# Design review: a nanobody against YajC

Target, the preprotein translocase subunit YajC from a Clostridia bacterium: MYFTVVRPQQKMRKERQEMLDNLKVGDKIVTIGGIYGKITTLKEDVMQLEVAPNMVLKMQRAAVSFVEVDEKKEKQKEK

Starting nanobody: QVQLQESGGGLVQAGGSLRLSCAASGRSLSTYPVGWFRQAPGKEREFVAAISSNGGSTYDADSVKGRFAISRDNAKNTVYLQMNSLKPEDTAVYYCAALRFGQLSDIEEHYKYWGQGTQVTVSS

Numbering runs sequentially along each chain and follows no antibody scheme. The target site combines helical residues around K11–M19, a strand-and-loop stretch from S65 to D70 with V30 nearby, and a charged helix carrying E71, E74, K75 and E78. Initially the binder's CDR3 lies along the strand, CDR1 faces the charged helix, and CDR2 reaches target K11 and E15.

All structures and changes in binding are computed predictions, unconfirmed by measurement. Each design substitutes binder residues in the template, the best design so far, and is compared with it.

## 1. G26S, T31I, S52R

Predicted affinity class for G26S, T31I and S52R: improved. In CDR2, R52 packs against target E15 and forms a salt bridge with it, where serine had no stable contact. In CDR1, I31 keeps threonine's packing on target V69 and adds E74, while S26 stays clear of the target. Charge pairing and extra packing are both plausible contributors, but neither is tested alone. This design becomes the template.

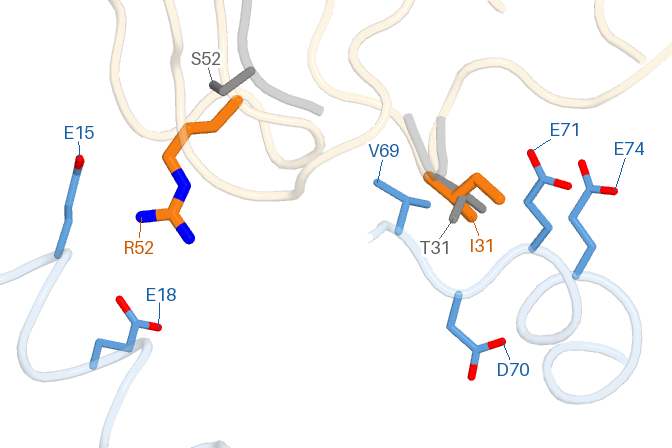
T31I and S52R near target E15, V69 and E74, with old side chains in gray, new ones in orange and target residues in blue. Throughout, dashed lines are the polar contacts of just the one model drawn; the text counts only contacts that most of the models share.

## 2. I31Y, Y32R

I31Y with Y32R on the target: a large predicted impairment. No reliable pose emerges, so the new contacts are unknown. The substitutions remove I31's packing on target V69 and E74, along with the Y32 ring that rests on V69 and E71 and hydrogen-bonds to E71. Arginine might seem suited to this acidic patch, but cannot reproduce a ring's shape. Either change could be responsible, and the template stands.

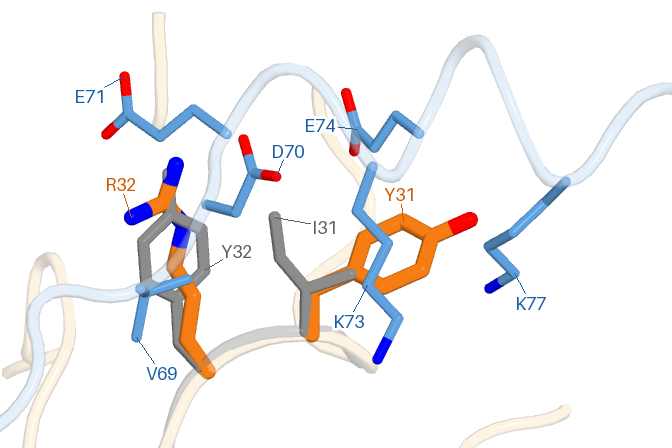
Y32R and I31Y, laid onto the template's pose, near target V69, E71 and E74.

## 3. G102Y

The G102Y substitution is predicted to enhance affinity for the target. Glycine at this CDR3 position offers only a backbone hydrogen bond to target V67. Tyrosine keeps it, packs along V67, E68 and V69, and hydrogen-bonds to the D70 backbone. Covering this surface with a polar-tipped ring apparently outweighs the loss of binder S28's backbone bond to target E74. Y102 joins the template.

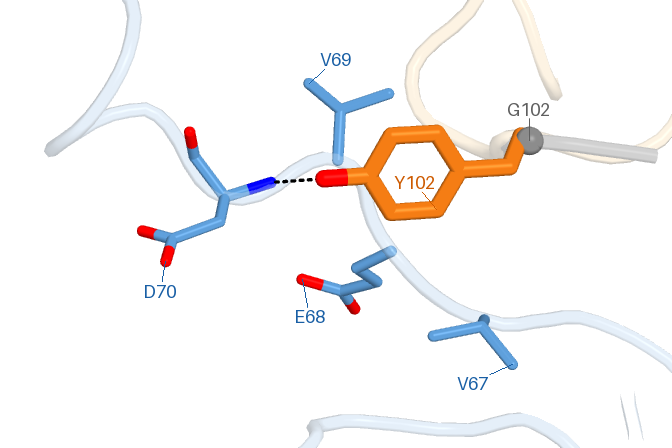
G102Y beside target V67, E68, V69 and D70.

## 4. G56W

Predicted affinity class for G56W: essentially unaltered. Glycine and tryptophan alike only graze target K11 from CDR2. A large hydrophobic side chain seems to offer little without a surface to settle against. The template keeps G56.

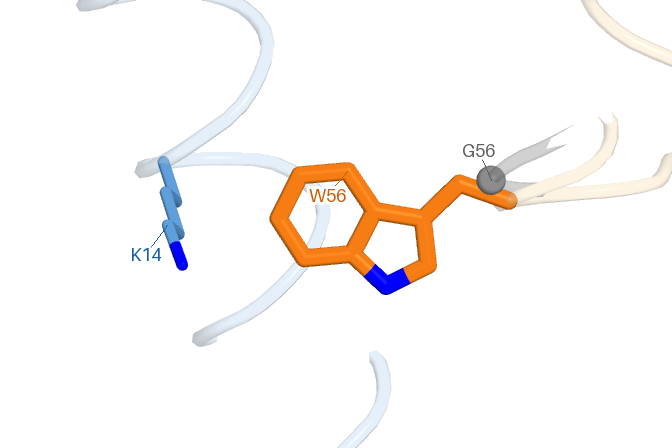
G56W with target K14.

## 5. S26K, R100S, F101L

S26K, R100S and F101L on the target: a predicted impairment. Binder position 26 remains out of contact, and S100 preserves arginine's backbone hydrogen bond to target V69. The visible loss is in CDR3 at 101: phenylalanine packs on target V30, F66, V67 and E68, whereas leucine reaches only F66 and E68. That makes F101L the leading suspect, though this design cannot isolate it. None is retained.

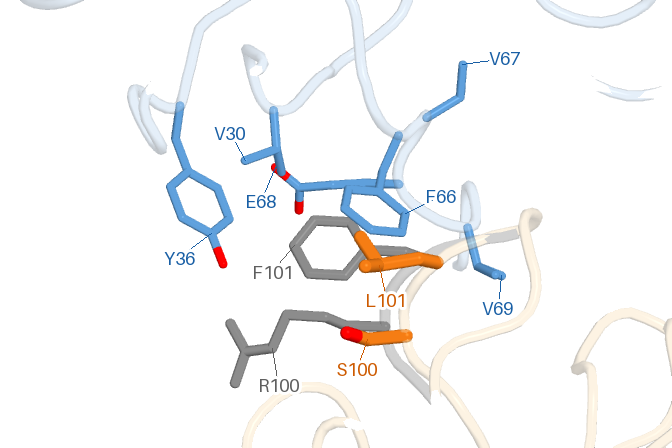
F101L and R100S near target V30, F66, V67, E68 and V69.

## 6. I31R, Y102V, D106E

Together, I31R, Y102V and D106E reduce predicted affinity. R31 stays on target V69 and gains a hydrogen bond to the D70 backbone, but gives up packing on E74. V102 keeps the backbone bond to target V67 and packs on V67 and V69, yet loses tyrosine's contacts with E68 and D70. Binder position 106 is out of contact either way. Reduced packing may explain the result, and the template is unchanged.

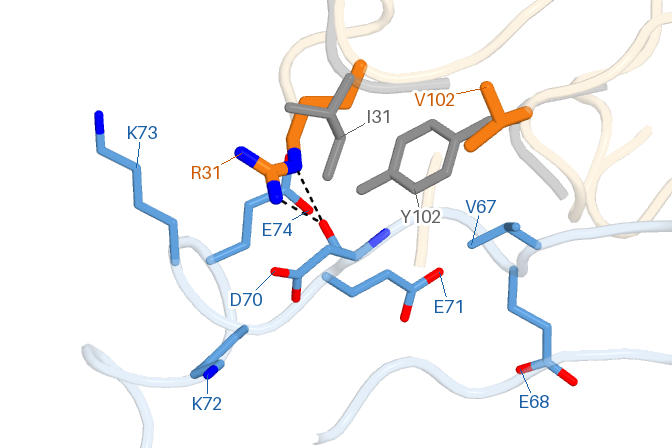
I31R and Y102V near target V67, E68, D70 and E74.

## 7. Q103M

Predicted affinity class for Q103M: severely compromised. In CDR3, glutamine packs on target M19 and F66 and hydrogen-bonds to the V67 backbone. Methionine is similar in length but has no amide, and it lies against target E15 and M19, leaving the strand. The amide probably helps fasten the loop to that strand. Q103 stays.

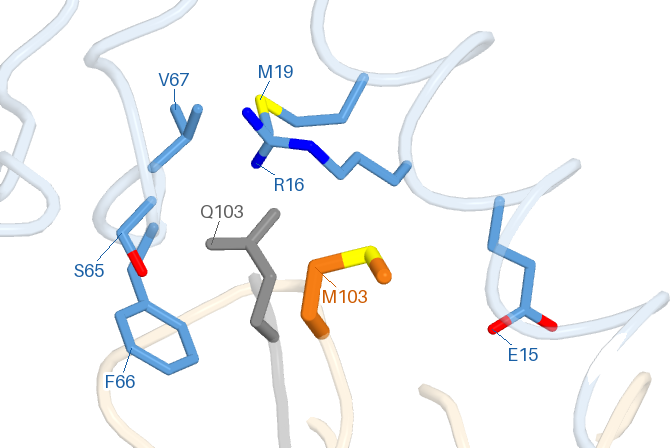
Q103M among target E15, M19, F66 and V67.

## 8. S30T, Y102T, Q103F

S30T, Y102T and Q103F on the target: a large predicted impairment. Like methionine, F103 turns to the helix, packing on target E15, E18 and M19 while losing F66 and the bond to V67. T102 loses target E68 and D70, and binder position 30 remains out of contact. The result fits a need for glutamine's amide, although the change at 102 may share the cost. The template stands.

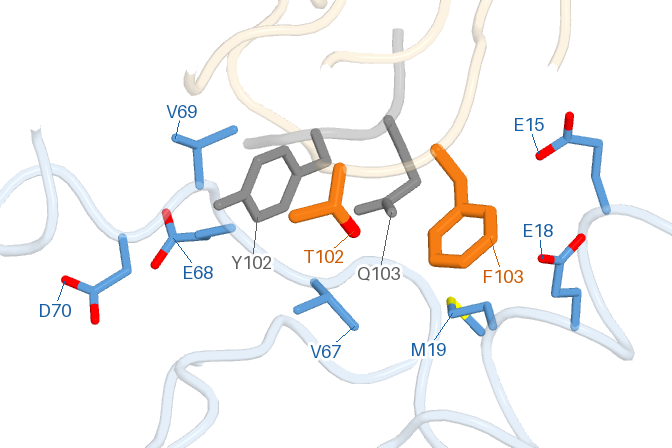
Y102T and Q103F near target E15, E18, M19 and V67–D70.

## 9. S28K, L99F, F101V

The S28K, L99F and F101V substitutions sharply reduce predicted affinity. The model finds no dependable pose. In the template, S28 makes a backbone hydrogen bond to target E78, L99 grazes V69, and F101 covers the patch around target V30 and F66. Shrinking F101 is a plausible cause, but added bulk at 99 or charge at 28 cannot be excluded. All are dropped.

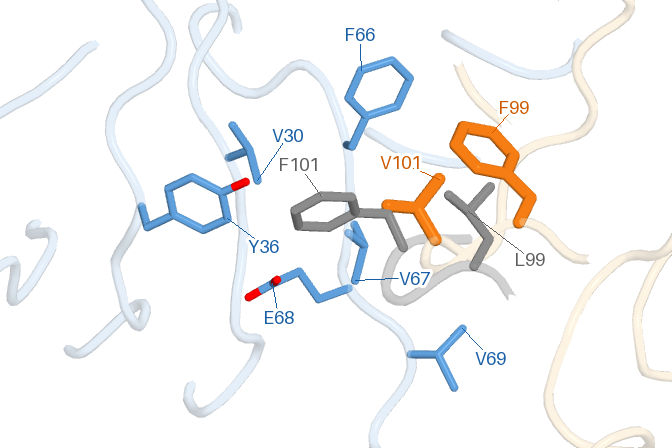
F101V and L99F near target V30, F66, V67 and V69.

## 10. I31R, Y102T

Predicted affinity class for I31R with Y102T: compromised. R31 bonds to the target D70 backbone but loses isoleucine's packing on V69 and E74, and forms no salt bridge despite the nearby acids. T102 holds target V67 and V69 but not E68 or D70. New hydrogen bonds from binder T58's backbone to target K11, and from Q103 to the target S65 backbone, apparently do not compensate. The template is kept.

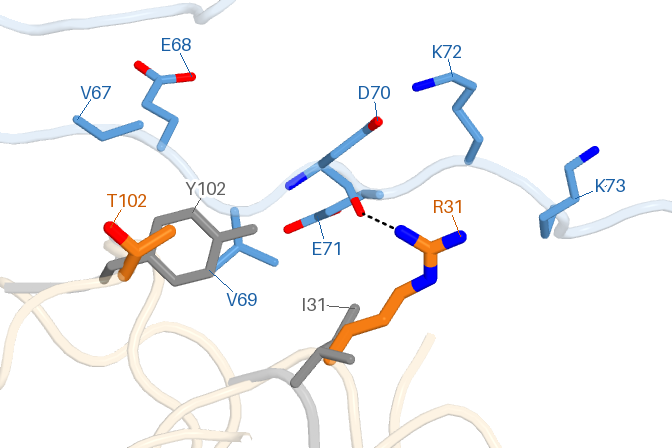
Y102T and I31R along target V67–K73.

## 11. Y102M

Y102M on the target: a predicted impairment. Methionine preserves the backbone bond to target V67 and the packing on V67 and V69, but misses E68 and the hydrogen bond to D70. This lone substitution suggests that hydrophobic length is insufficient, and that tyrosine's ring, hydroxyl or both supply the advantage. Y102 stays.

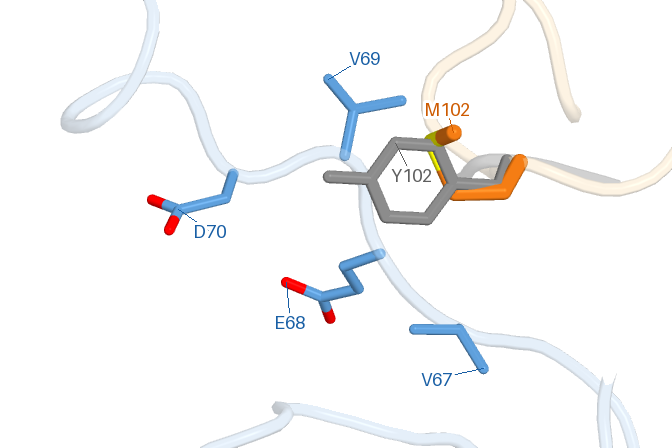
Y102M beside target V67, E68, V69 and D70.

## 12. F101L

The F101L substitution greatly reduces predicted affinity. Leucine again keeps target F66 and E68 while losing V30 and V67, and binder S28 regains its backbone bond to target E74. The patch seems to need phenylalanine's broad, flat ring. The contacts do not explain why the penalty is larger here than in design 5. F101 stays.

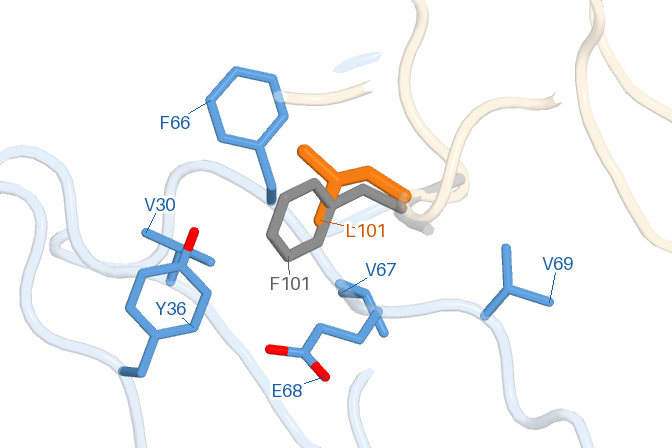
F101L against target V30, F66, V67 and E68.

## 13. G56R, F101P

Predicted affinity class for G56R with F101P: severely compromised. No trustworthy pose is obtained. Proline removes the aromatic ring and constrains the backbone between binder R100 and Y102, both of which pair with the target's main chain. That is the likelier cause, although R56 also brings positive charge near target K11. Neither is kept.

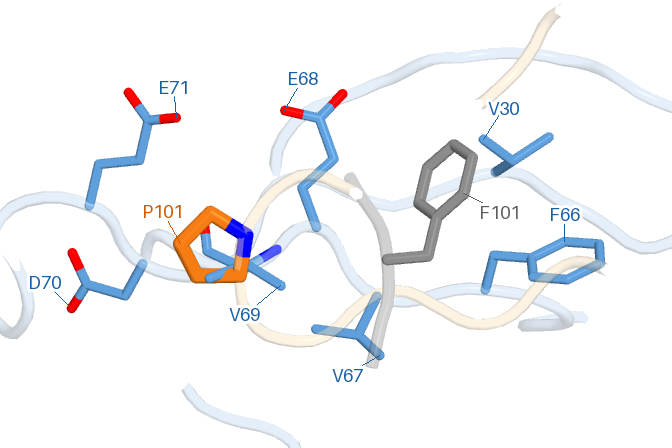
F101P, laid onto the template's pose, near target V30 and F66–E71.

## 14. R27E, S30Q, I31H

R27E, S30Q and I31H on the target: a probable wash in predicted binding. R27 pairs with target E74 but sits close to the like-charged K75, whereas E27 forms a salt bridge with K75 instead. H31 leaves target V69 to pack on and hydrogen-bond to E74 and E78. Q30 brushes E78, and binder Y102 gains a hydrogen bond to E74. CDR1 seems to exchange one workable arrangement for another, and the template remains.

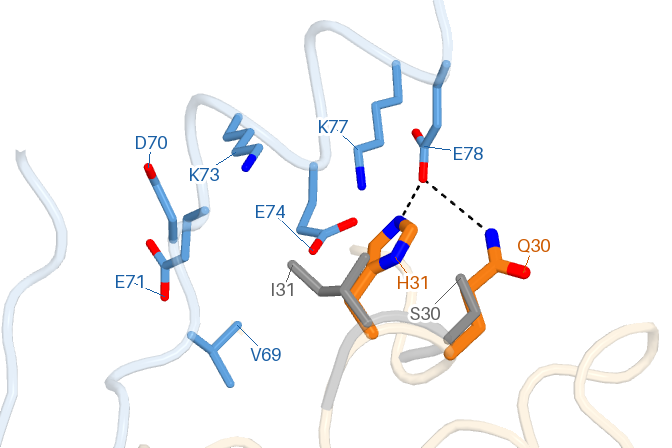
I31H and S30Q near target V69, E74 and E78.

## 15. S57Y, S105A, Y113L

Together, S57Y, S105A and Y113L reduce predicted affinity. In CDR2, Y57 trades serine's hydrogen bond to target E15 for packing on K11. In CDR3, L113 loses tyrosine's hydrogen bond to target E71, while position 105 only skims F66 before and after. The lost polar contacts may account for the decline, but their shares are unknown. None is carried forward.

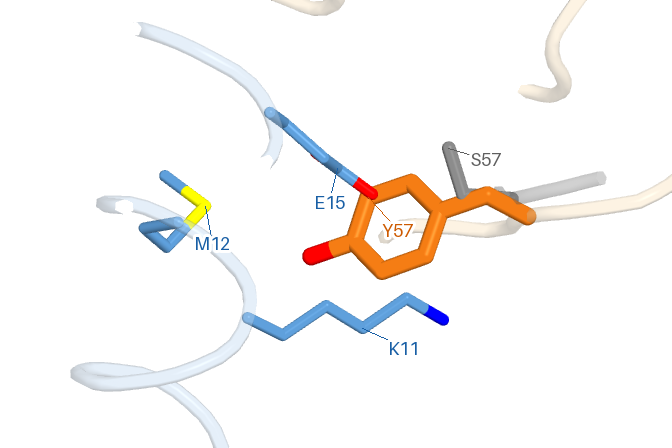
S57Y near target K11, M12 and E15.

## 16. F101W, S105Y

Predicted affinity class for F101W with S105Y: severely compromised. W101 keeps phenylalanine's partners and adds target Y36. Y105 packs on target F3 and F66, where serine made only glancing contact, while binder H110 loses its packing on F66. The added contacts do not explain the decline. Crowding around target F66 is possible, but neither substitution is isolated. The template stands.

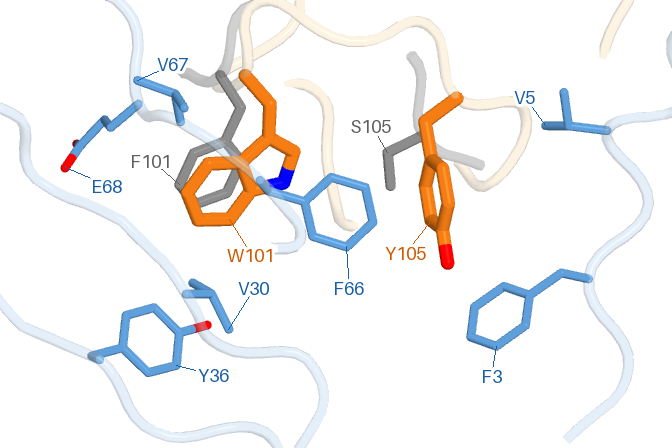
F101W and S105Y near target F3, V30, Y36 and F66.

## 17. I31Y, L99N

I31Y with L99N on the target: a predicted improvement. Y31 leaves target V69 and lies along the helix, packing on E71, E74, K75 and E78 and hydrogen-bonding to E78. Binder Y102 gains packing and a hydrogen bond with E74, while binder K112 and Y113 lose their bonds to E71. N99, like leucine, only grazes target V69.

A ring with a hydroxyl suits these long, charged side chains, so Y31 is the likelier contributor, though it is not isolated. The result also casts suspicion on Y32R in design 2, albeit on a different template. Both substitutions join the template.

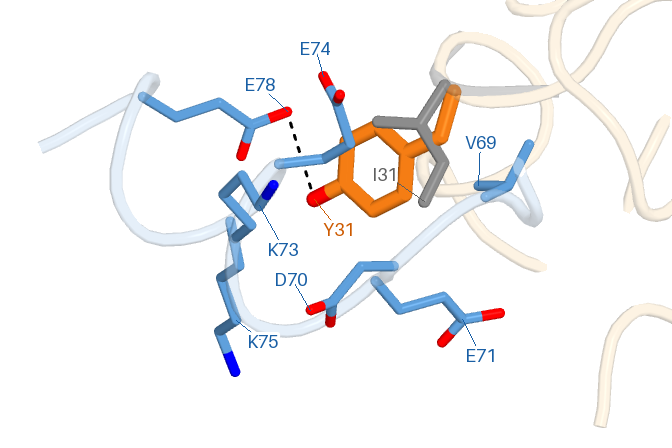
I31Y along target E71, E74, K75 and E78.

## 18. Y32M, Y102L

The Y32M and Y102L substitutions greatly reduce predicted affinity. M32 loses tyrosine's hold on target V69 and E71. L102 retains only the backbone bond to target V67 and packing on V69. Binder Y31 also shifts toward V69 and lets go of target K75 and E78, suggesting that the tyrosines support one another's placement. The template is unchanged.

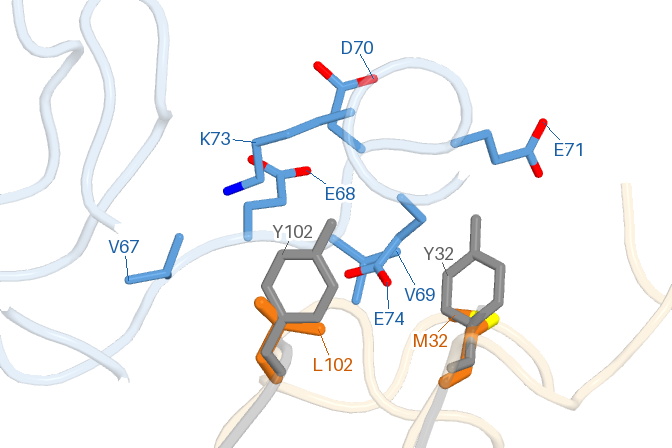
Y102L and Y32M near target V67–E71 and E74.

## 19. E109P

Predicted affinity class for E109P: essentially unaltered. Neither residue makes stable contact with the target, and this part of CDR3 appears to tolerate proline's constraint. The template keeps E109.

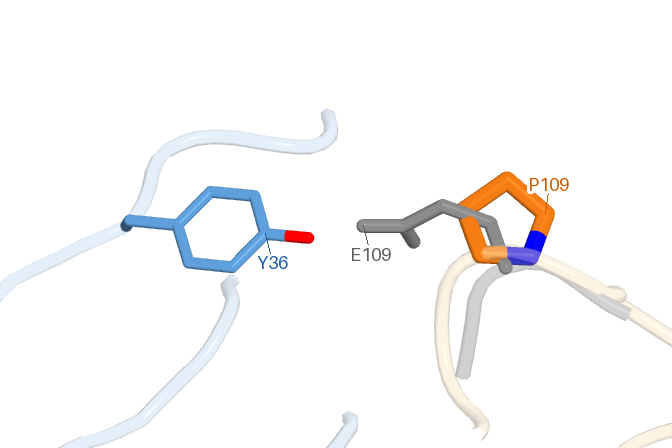
E109P with target Y36.

## The best design

Design 17 is the best overall, with a confidently modelled interface and predicted binding far better than the starting nanobody's. It carries G26S, T31Y, S52R, L99N and G102Y.

Final sequence: QVQLQESGGGLVQAGGSLRLSCAASSRSLSYYPVGWFRQAPGKEREFVAAIRSNGGSTYDADSVKGRFAISRDNAKNTVYLQMNSLKPEDTAVYYCAANRFYQLSDIEEHYKYWGQGTQVTVSS

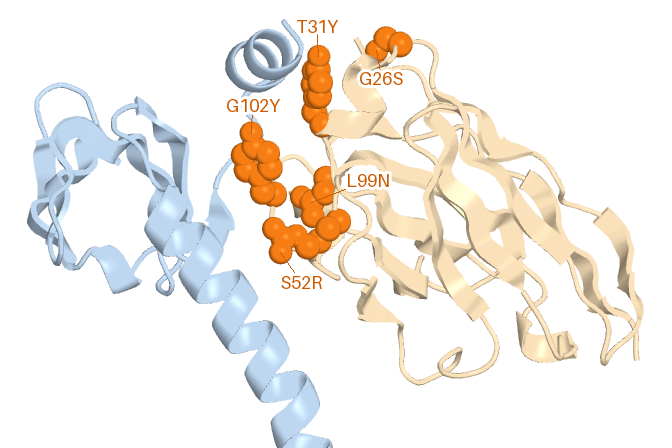
The whole final complex, with the target in pale blue, the binder in pale orange and side chains that differ from the start as orange spheres.

## What this target wants

The predictions favor a CDR3 that follows the target strand, with backbone bonds from binder positions 100 and 102 to target V69 and V67. The best-supported side chains, each tested alone, are phenylalanine at 101 for the V30/F66 patch, tyrosine at 102 for packing and hydrogen bonding along V67–D70, and glutamine at 103 for the V67 backbone.

Evidence elsewhere comes from combined substitutions. It favors tyrosines at binder positions 31 and 32 against target V69 and the charged helix, with R52 pairing with target E15 and E18 and S57 hydrogen-bonding to E15.

The predictions argue against smaller residues at binder position 101, aliphatic residues or threonine at 102, hydrophobic replacements at 103, and replacing Y32. Designs with arginine at 31, or with extra aromatic bulk at both 101 and 105, also fare worse. Changes at the edge of the interface, such as G56W and E109P, bring no predicted gain.